# Editing an antibody Fv against Lig v 1

The target was the major pollen allergen Lig v 1, from Ligustrum vulgare.

Target sequence: EDVPQPPVSQFYIQGQVYCDTCRARFITELSEFIPGAGVRLQCKDGENGKVTFTEVGYTKAEGLYNMLIERDHKNEFCEITLISSSRKDCDEIPTEGWVKPSLKFVLNTVNGTTRTINPLGFLKKEVLPKCPQVFNKLGMYPPNM

Starting Fv: VH: QVQLQESGPGLVKPSETLSLTCTVSGFSLREGDWHWVRQAPGKGLEWLGVIILGVFTKYNTPFTSRLTISVDTSKNQFSLKLSSVTAADTAVYYCARFSDNDSDHWGQGTLVTVSS VL: EIVLTQSPDFQSVTPKEKVTITCRASQSVSNYLHWYQQKPDQSPKLLIKHAYFLESGIPSRFSGSGSGTDFTLTINSLEAEDAATYYCQQMYPISVTFGQGTKLEIK

This is the structural model for those sequences.
Amino acid sequence: EDVPQPPVSQFYIQGQVYCDTCRARFITELSEFIPGAGVRLQCKDGENGKVTFTEVGYTKAEGLYNMLIERDHKNEFCEITLISSSRKDCDEIPTEGWVKPSLKFVLNTVNGTTRTINPLGFLKKEVLPKCPQVFNKLGMYPPNM
Amino acid sequence: QVQLQESGPGLVKPSETLSLTCTVSGFSLREGDWHWVRQAPGKGLEWLGVIILGVFTKYNTPFTSRLTISVDTSKNQFSLKLSSVTAADTAVYYCARFSDNDSDHWGQGTLVTVSS
Amino acid sequence: EIVLTQSPDFQSVTPKEKVTITCRASQSVSNYLHWYQQKPDQSPKLLIKHAYFLESGIPSRFSGSGSGTDFTLTINSLEAEDAATYYCQQMYPISVTFGQGTKLEIK
Repeated sequence: EDVPQPPVSQFYIQGQVYCDTCRARFITELSEFIPGAGVRLQCKDGENGKVTFTEVGYTKAEGLYNMLIERDHKNEFCEITLISSSRKDCDEIPTEGWVKPSLKFVLNTVNGTTRTINPLGFLKKEVLPKCPQVFNKLGMYPPNM
Repeated sequence: QVQLQESGPGLVKPSETLSLTCTVSGFSLREGDWHWVRQAPGKGLEWLGVIILGVFTKYNTPFTSRLTISVDTSKNQFSLKLSSVTAADTAVYYCARFSDNDSDHWGQGTLVTVSS
Repeated sequence: EIVLTQSPDFQSVTPKEKVTITCRASQSVSNYLHWYQQKPDQSPKLLIKHAYFLESGIPSRFSGSGSGTDFTLTINSLEAEDAATYYCQQMYPISVTFGQGTKLEIK
């Protein structure tokens, strides 16, 4: 494998924040990325559970956040959570579902310079009119088909 | 505290419709995603489908023409109907709730045999 | 359609030995991969969620690793009670797939 030399203790964690316009609890073709949304990265030592660091990032264009991490990490259990939305119509944090309000992962500096995290989404207050069509395309059927 | 219990006939004739009900206590169907999974004797687990938040259904591709999952919110129950059954549909059928923030919850399973 | 392929299908093992079970996904599932244990005549029991995180009450001899397409369940010192069938599962975004299962027996 081409392992880019990880800069000593330097790599990026990136991901996207979207507005879940269908309240589907997963990203769809109608989802809208949210610039200016806040996320928190918190990592804990795998052996003692002590918080090793916390960072806050904000999304830019295309709802993309990109956080630079400048230290060595081994076997740290990390979590990315949603903390704020720039959209008043789409700022509800989901409490249950397939797309989590946070994403957990193991942080390790051994395998490259950038780690991409799955998207996280706020719920839109009112669903878009085309959402039933999107669910139809996904093979999802409402009770009154 | 969430509990799921399957119920329904244990014997179904070929070409007829298999019908099962899952009764849920300790949690509202509108606040979770509710699954049916089956396991043929000596075989692995096979996902059949889900009803999401008590409203939307998604079926595993091989079953889209034969499977219906529905709800009765007044009884907090969700149901499975599988039409045109054959011996290949003989299995233990489980209802289940999968959650990112909670442990899974599974029913005890009910054996349904398809036989003449 | 995501296919999960487990290896081995069957393994007979000696108590106290280390056991490794693998699961390969046909396309990346990130860390949305979960491990279940099923004993005869019982419902499946969740062991590990999101590739790494032990469920409450699961002994620390169980661990998980991997991301993307290749995942591993490890039992570091097998106990007699660990004889069971093990399944990997993915459930992202809305569809669920199980691996075919790995049966462990005690020698």

Every structure and binding outcome here came from computation rather than experiment.

## The heavy-chain loops and their light-chain neighbours

The first round combined H:D33W, H:T57L, H:Y59W and L:Y32V, and predicted affinity stayed about level. (H: and L: mark the binder's heavy and light chains, each numbered sequentially; target residues have no prefix.) Neither version could be placed reliably on the target, so there were no contacts to compare, and the starting design was kept.

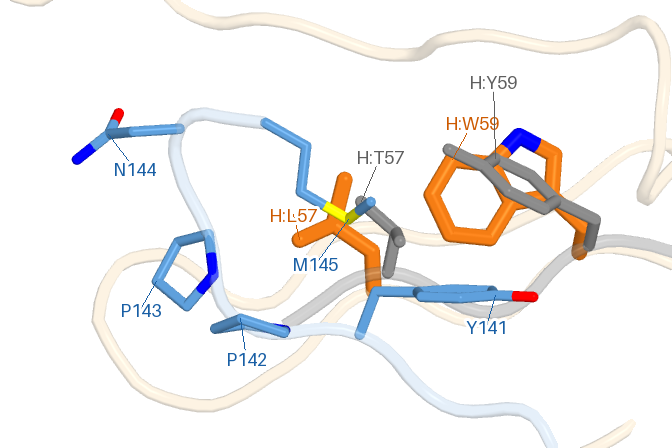
H:T57L and H:Y59W near target Y141 to M145, with old side chains gray, new ones orange and target residues blue. The close-ups each come from a single predicted structure, whose polar contacts are dashed; the description keeps to bonds found in a majority of the models.

Next came H:R97H in CDR-H3, and computed binding went down. Histidine is shorter than arginine and usually neutral, but with no dependable pose, the loss could not be traced to a contact.

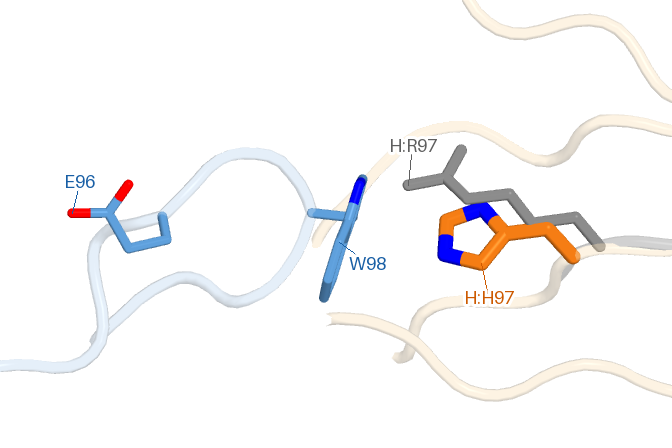
H:R97H with target E96 and W98.

Its neighbour's edit, H:F98E, was also disfavored by the calculation. An aromatic ring became an acid, but the placement was again too uncertain to explain the result.

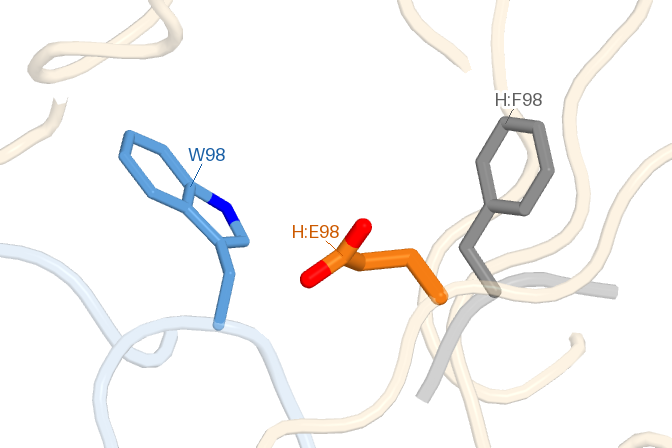
H:F98E with target W98.

Round four brought H:I52G, H:F56Y, H:T57A and L:M91F, with little change in predicted binding. The complex remained ill defined, and the starting sequence was still the best design so far.

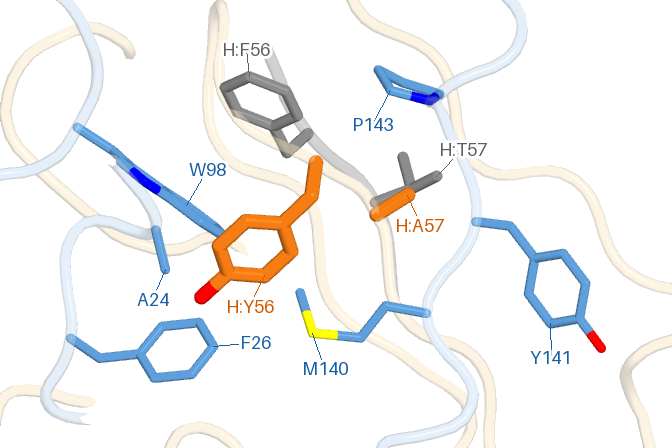
H:F56Y and H:T57A near target F26, W98 and M140, with the old binder overlaid on the new pose.

## Around target E96 to K100

With H:D100Y, predicted affinity rose, and the edit was carried forward. A credible pose emerged in which the tyrosine lay against W98, V99, K100 and L103, while its backbone hydrogen-bonded to that of G97. A broad ring plausibly helped this version settle onto the loop's nonpolar surfaces, although the backbone bond itself required no tyrosine.

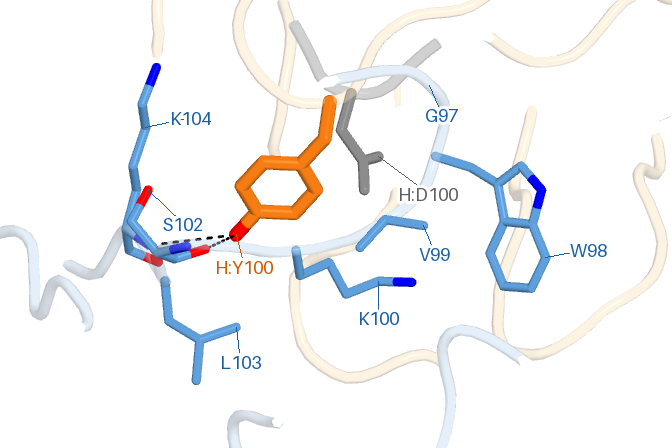
H:D100Y with target G97, W98, V99, K100 and L103.

On that new background, H:G32K in CDR-H1 was predicted to bind worse. The glycine had only grazed E96, and with lysine the pose became uncertain again. A nearby acid might seem to invite a positive charge, but perhaps the loop needed glycine's small size or flexibility.

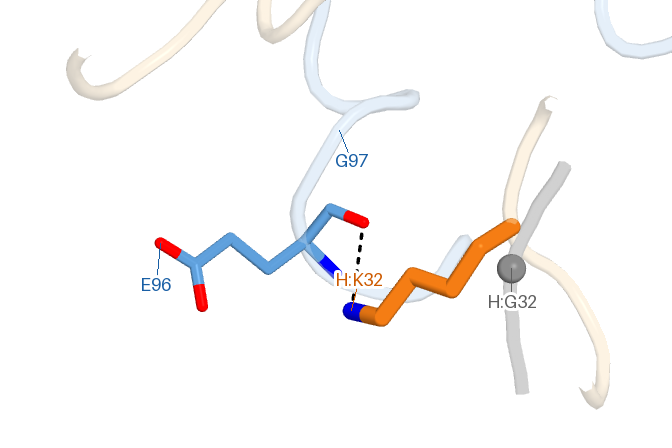
H:G32K with target E96 and G97.

Together, H:D33R, H:I52Y, H:F98L and H:D102H left computed binding about where it was. The pose shifted, and positions H:33 and H:52 traded W98 for R25, while H:98 still had no stable partner. H:H102 hydrogen-bonded to E96, replacing an awkward pairing of two acids. Against that, H:Y100 lost K100 and the light chain lost contacts with L103 and K104, so gains and losses may have cancelled. None of the edits was kept.

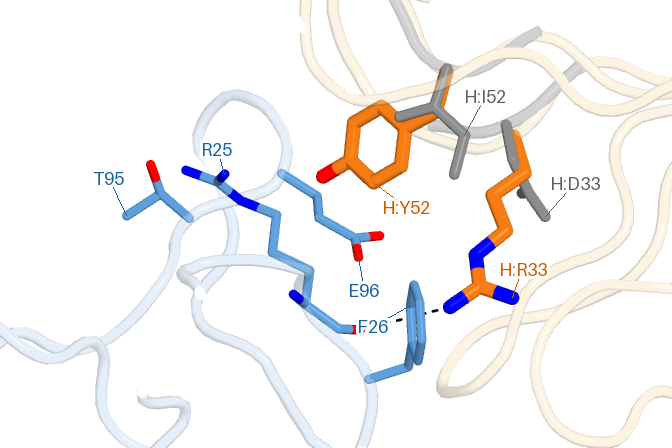
H:I52Y and H:D33R near target R25, F26 and E96, with the old binder overlaid on the new pose.

## CDR-H2 and the adjoining loops

Round eight made the single edit H:F56W, and predicted affinity rose sharply. Phenylalanine had rested against F26, W98 and M140. Tryptophan kept those partners, reached F135 and hydrogen-bonded to the backbone of A24. Nearby, H:V55 met A24 and L:I94 met L138. The larger ring probably filled this hydrophobic patch more fully, and it offered an NH donor that phenylalanine lacks. This became the best design so far.

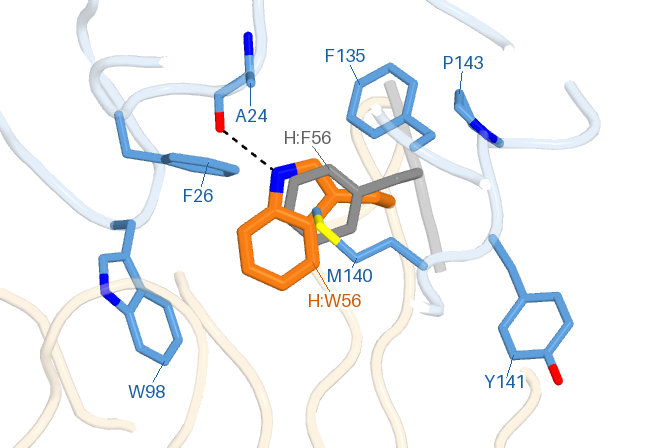
H:F56W with target A24, F26, W98, F135 and M140.

H:L53I probably lowered computed binding. Leucine had made no lasting contact, and isoleucine only brushed W98. The pose moved, drawing CDR-H1 toward G97 and W98 and breaking the hydrogen bond from H:N101 to S102. Any cost may have come from that rearrangement.

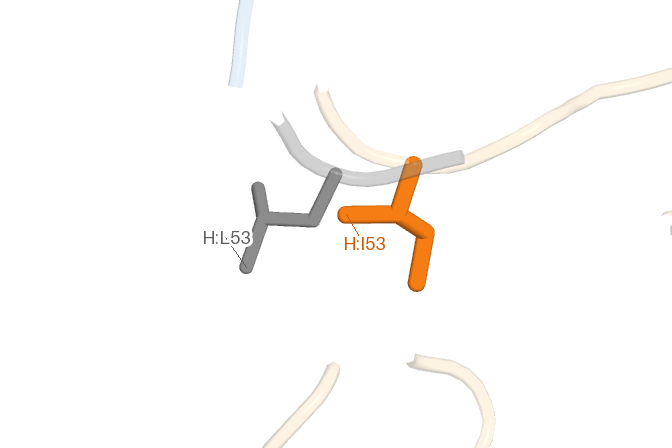
H:L53I, with no target residue near enough to draw.

The calculation probably disfavored H:Y100S as well. Tyrosine, by now leaning on L103, gave way to a serine that touched and hydrogen-bonded to K100. But the binder shifted, and CDR-H2 lost contacts with A24 and W98, which may have outweighed the new bond.

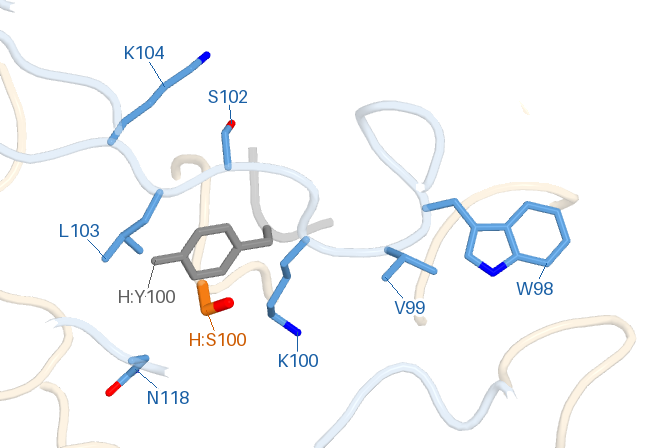
H:Y100S with target W98, K100 and L103.

Removing a side chain with H:V55G made no appreciable difference to predicted affinity. Valine had sat against A24, whereas glycine skimmed Y141 to P143 in a shifted pose. H:W56 lost A24 and F26, while CDR-H1 gained G97 and W98, apparently an even exchange.

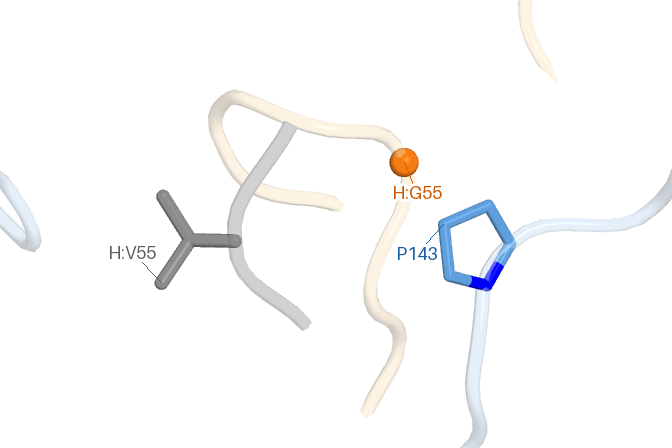
H:V55G near target P143, with the old binder overlaid on the new pose.

H:D33N was likewise neutral in the calculation. Aspartate had lain against G97 and W98, and the uncharged amide hydrogen-bonded to E96 instead. Elsewhere H:Y100 gained W98 and H:N101 lost S102. With no net advantage, aspartate stayed.

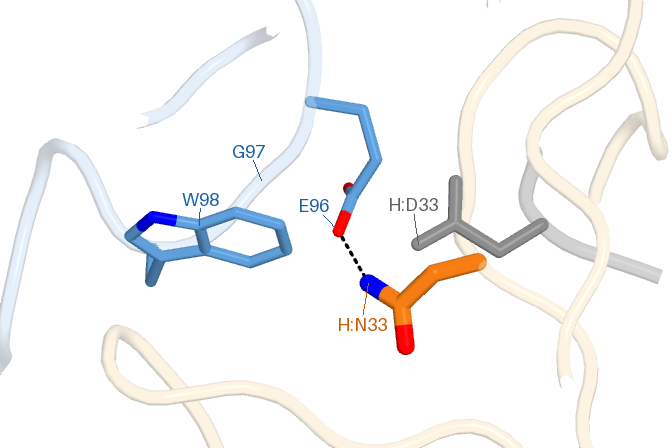
H:D33N with target E96, G97 and W98.

Round thirteen joined H:V55G, H:W56Y, H:T57V and L:M91L, and computed binding held steady. In a shifted pose, tyrosine kept F135 and M140 but exchanged A24, F26 and W98 for Y141 and P142. H:V57 preserved the backbone bond to Y141, while H:G55 left A24 and L:L91 left W98. Another aromatic could therefore serve at H:56, at least in this company, though the best design so far kept its tryptophan.

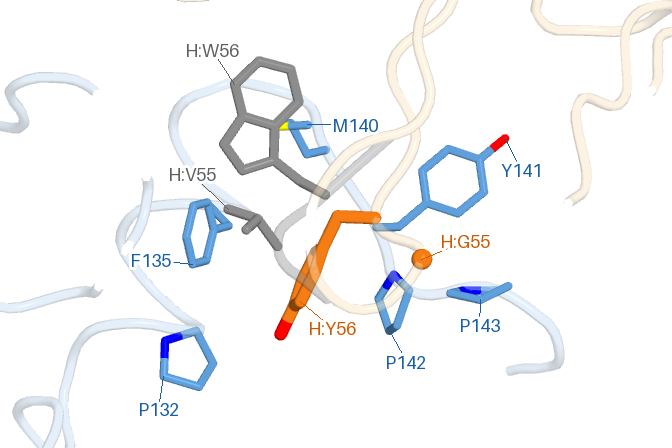
H:W56Y and H:V55G near target F135 and M140 to P143, with the old binder overlaid on the new pose.

With H:V55Q, the Fv was predicted to bind about as well as before. Like glycine, glutamine gave up A24 and only skirted Y141 to P143 as the pose moved. Such different residues faring alike suggested that this side chain mattered little.

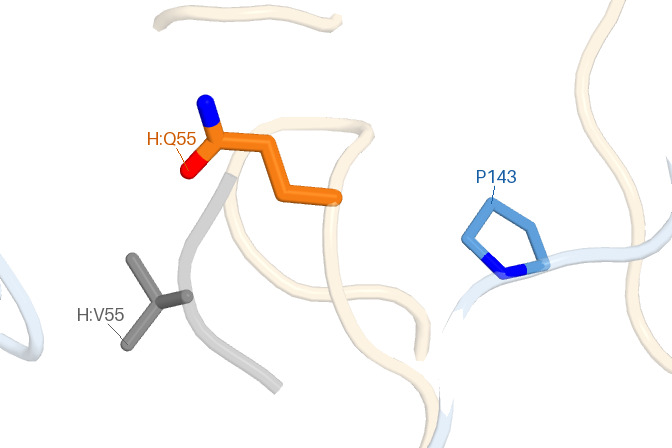
H:V55Q near target P143, with the old binder overlaid on the new pose.

H:Y100D restored the original aspartate, and predicted affinity was essentially unchanged. Contact with L103 was replaced by a salt bridge to K100, and H:S99 gained a hydrogen bond to E96. Tyrosine's earlier advantage thus seemed to depend on context: with H:W56 present, charge pairing could apparently substitute for the ring. Tyrosine was retained.

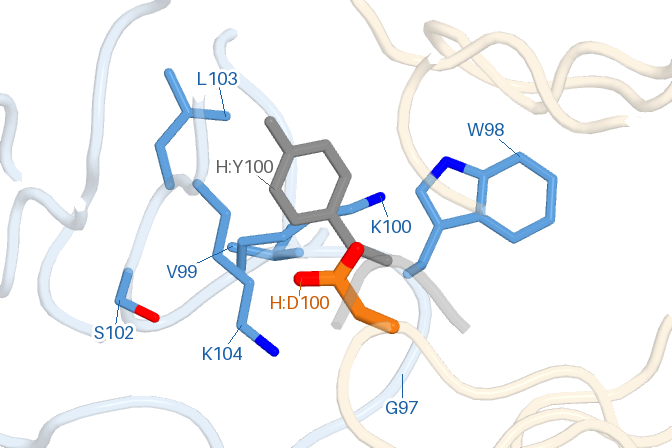
H:Y100D with target W98, K100 and L103.

Nor did H:T57Y move computed binding much. The backbone bond to Y141 survived, and the ring spread along Y141, P142 and P143. Aromatic rings often suit prolines, but the pose shifted and H:V55, H:Y59 and H:N101 lost contacts, perhaps offsetting the gain.

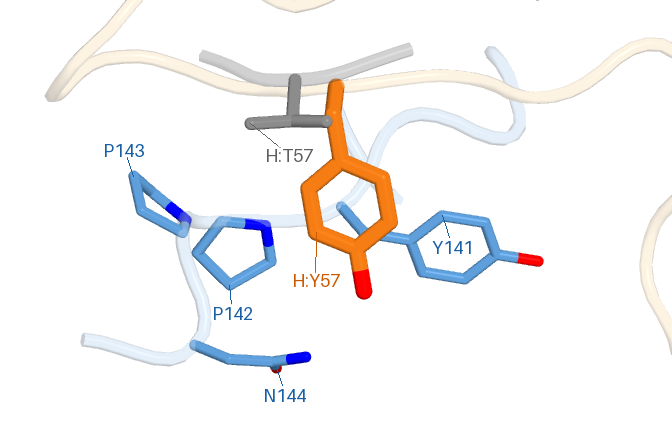
H:T57Y with target Y141 to N144.

## Between target R25, W98 and P143

Round seventeen combined H:E31D, H:I52L, L:M91L and L:Y92G, a set expected to enhance affinity greatly. All four were carried forward. Curiously, the edited residues did little directly. H:I52 and L:M91 had both contacted W98; now H:L52 only grazed R25 and M140, and L:L91 had no stable partner. H:D31 brushed E96 and G97, where glutamate had held nothing, and position L:92 stayed unengaged.

The benefit more likely came from the binder settling differently. H:D33 formed a salt bridge with R25, H:L53 rested against the same arginine, and H:I51 reached P143, although H:W56 let go of A24 and F26. No single edit could be given the credit.

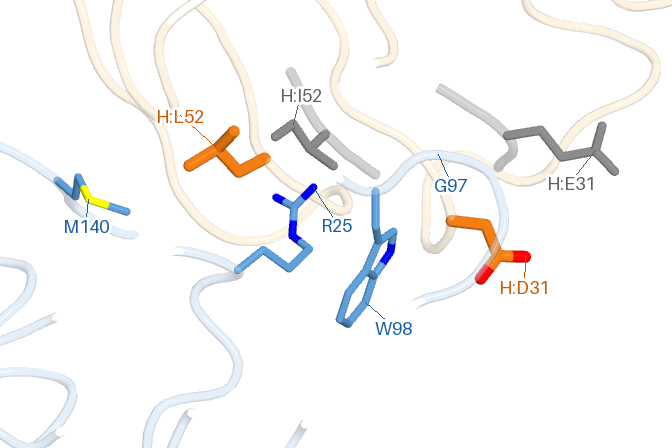
H:I52L and H:E31D with target R25, G97, W98 and M140.

H:V55G returned on this background, and predicted affinity hardly moved. Both residues made only glancing contact with Y141 to P143. The R25 salt bridge disappeared, but H:W56 gained P143 and H:S99 bonded to K100, possibly in compensation. Valine stayed.

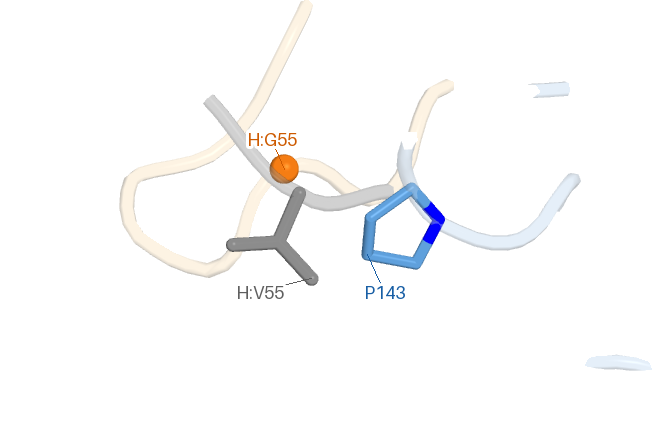
H:V55G with target P143.

With H:D31R, H:L53I, H:Y100S and H:N101D, computed binding fell steeply. H:R31 gained a hydrogen bond to the E96 backbone, and H:D101 a salt bridge to K104. However, the asparagine's bonds to the W98 and K100 backbones were gone, as was the packing of H:Y100 against W98 and of H:L53 against R25. The pose shifted and the H:D33 salt bridge broke too. Loosening the hold on both R25 and the W98 loop plausibly caused the fall, though the edits' separate shares were unknown.

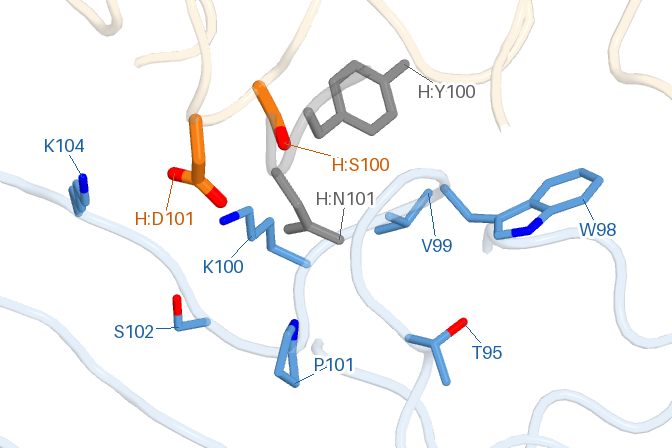
H:N101D and H:Y100S with target W98, K100 and K104.

## The whole interface

The best design overall came from round seventeen and carried H:E31D, H:I52L, H:F56W, H:D100Y, L:M91L and L:Y92G. It was predicted to bind far better than the start, with moderate confidence in the modelled interface.

Final Fv: VH: QVQLQESGPGLVKPSETLSLTCTVSGFSLRDGDWHWVRQAPGKGLEWLGVILLGVWTKYNTPFTSRLTISVDTSKNQFSLKLSSVTAADTAVYYCARFSYNDSDHWGQGTLVTVSS VL: EIVLTQSPDFQSVTPKEKVTITCRASQSVSNYLHWYQQKPDQSPKLLIKHAYFLESGIPSRFSGSGSGTDFTLTINSLEAEDAATYYCQQLGPISVTFGQGTKLEIK

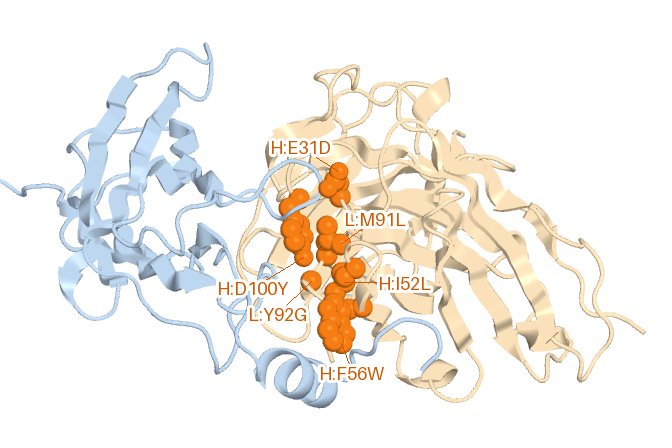
The final complex, with the target pale blue, the binder pale orange and side chains that differ from the start as orange spheres.

The predictions most clearly favored a large aromatic at H:56, facing P132, F135 and M140 to P142. Tryptophan beat phenylalanine, and tyrosine was tolerated alongside other edits. Beside it, H:57 held the Y141 backbone whether it was threonine, valine or tyrosine, and H:55 was similarly permissive.

At the W98 loop, the calculation favored tyrosine at H:100, or equally an aspartate paired with K100 when tried beside H:W56. The preferred pose also had the H:N101 amide bonding to that loop's backbone, and acidic H:D33 and nonpolar H:L53 holding R25. The light chain added hydrophobic contacts, with L:P93 and L:I94 on F26, L:Y52 on V106, and L:F53 on F77 and K104, though these positions were never varied.

The predictions argued against lysine at H:32, histidine at H:97 and glutamate at H:98, and probably against isoleucine at H:53 and serine at H:100. Above all, they gave little reward for a new hydrogen bond or salt bridge when established contacts were lost elsewhere.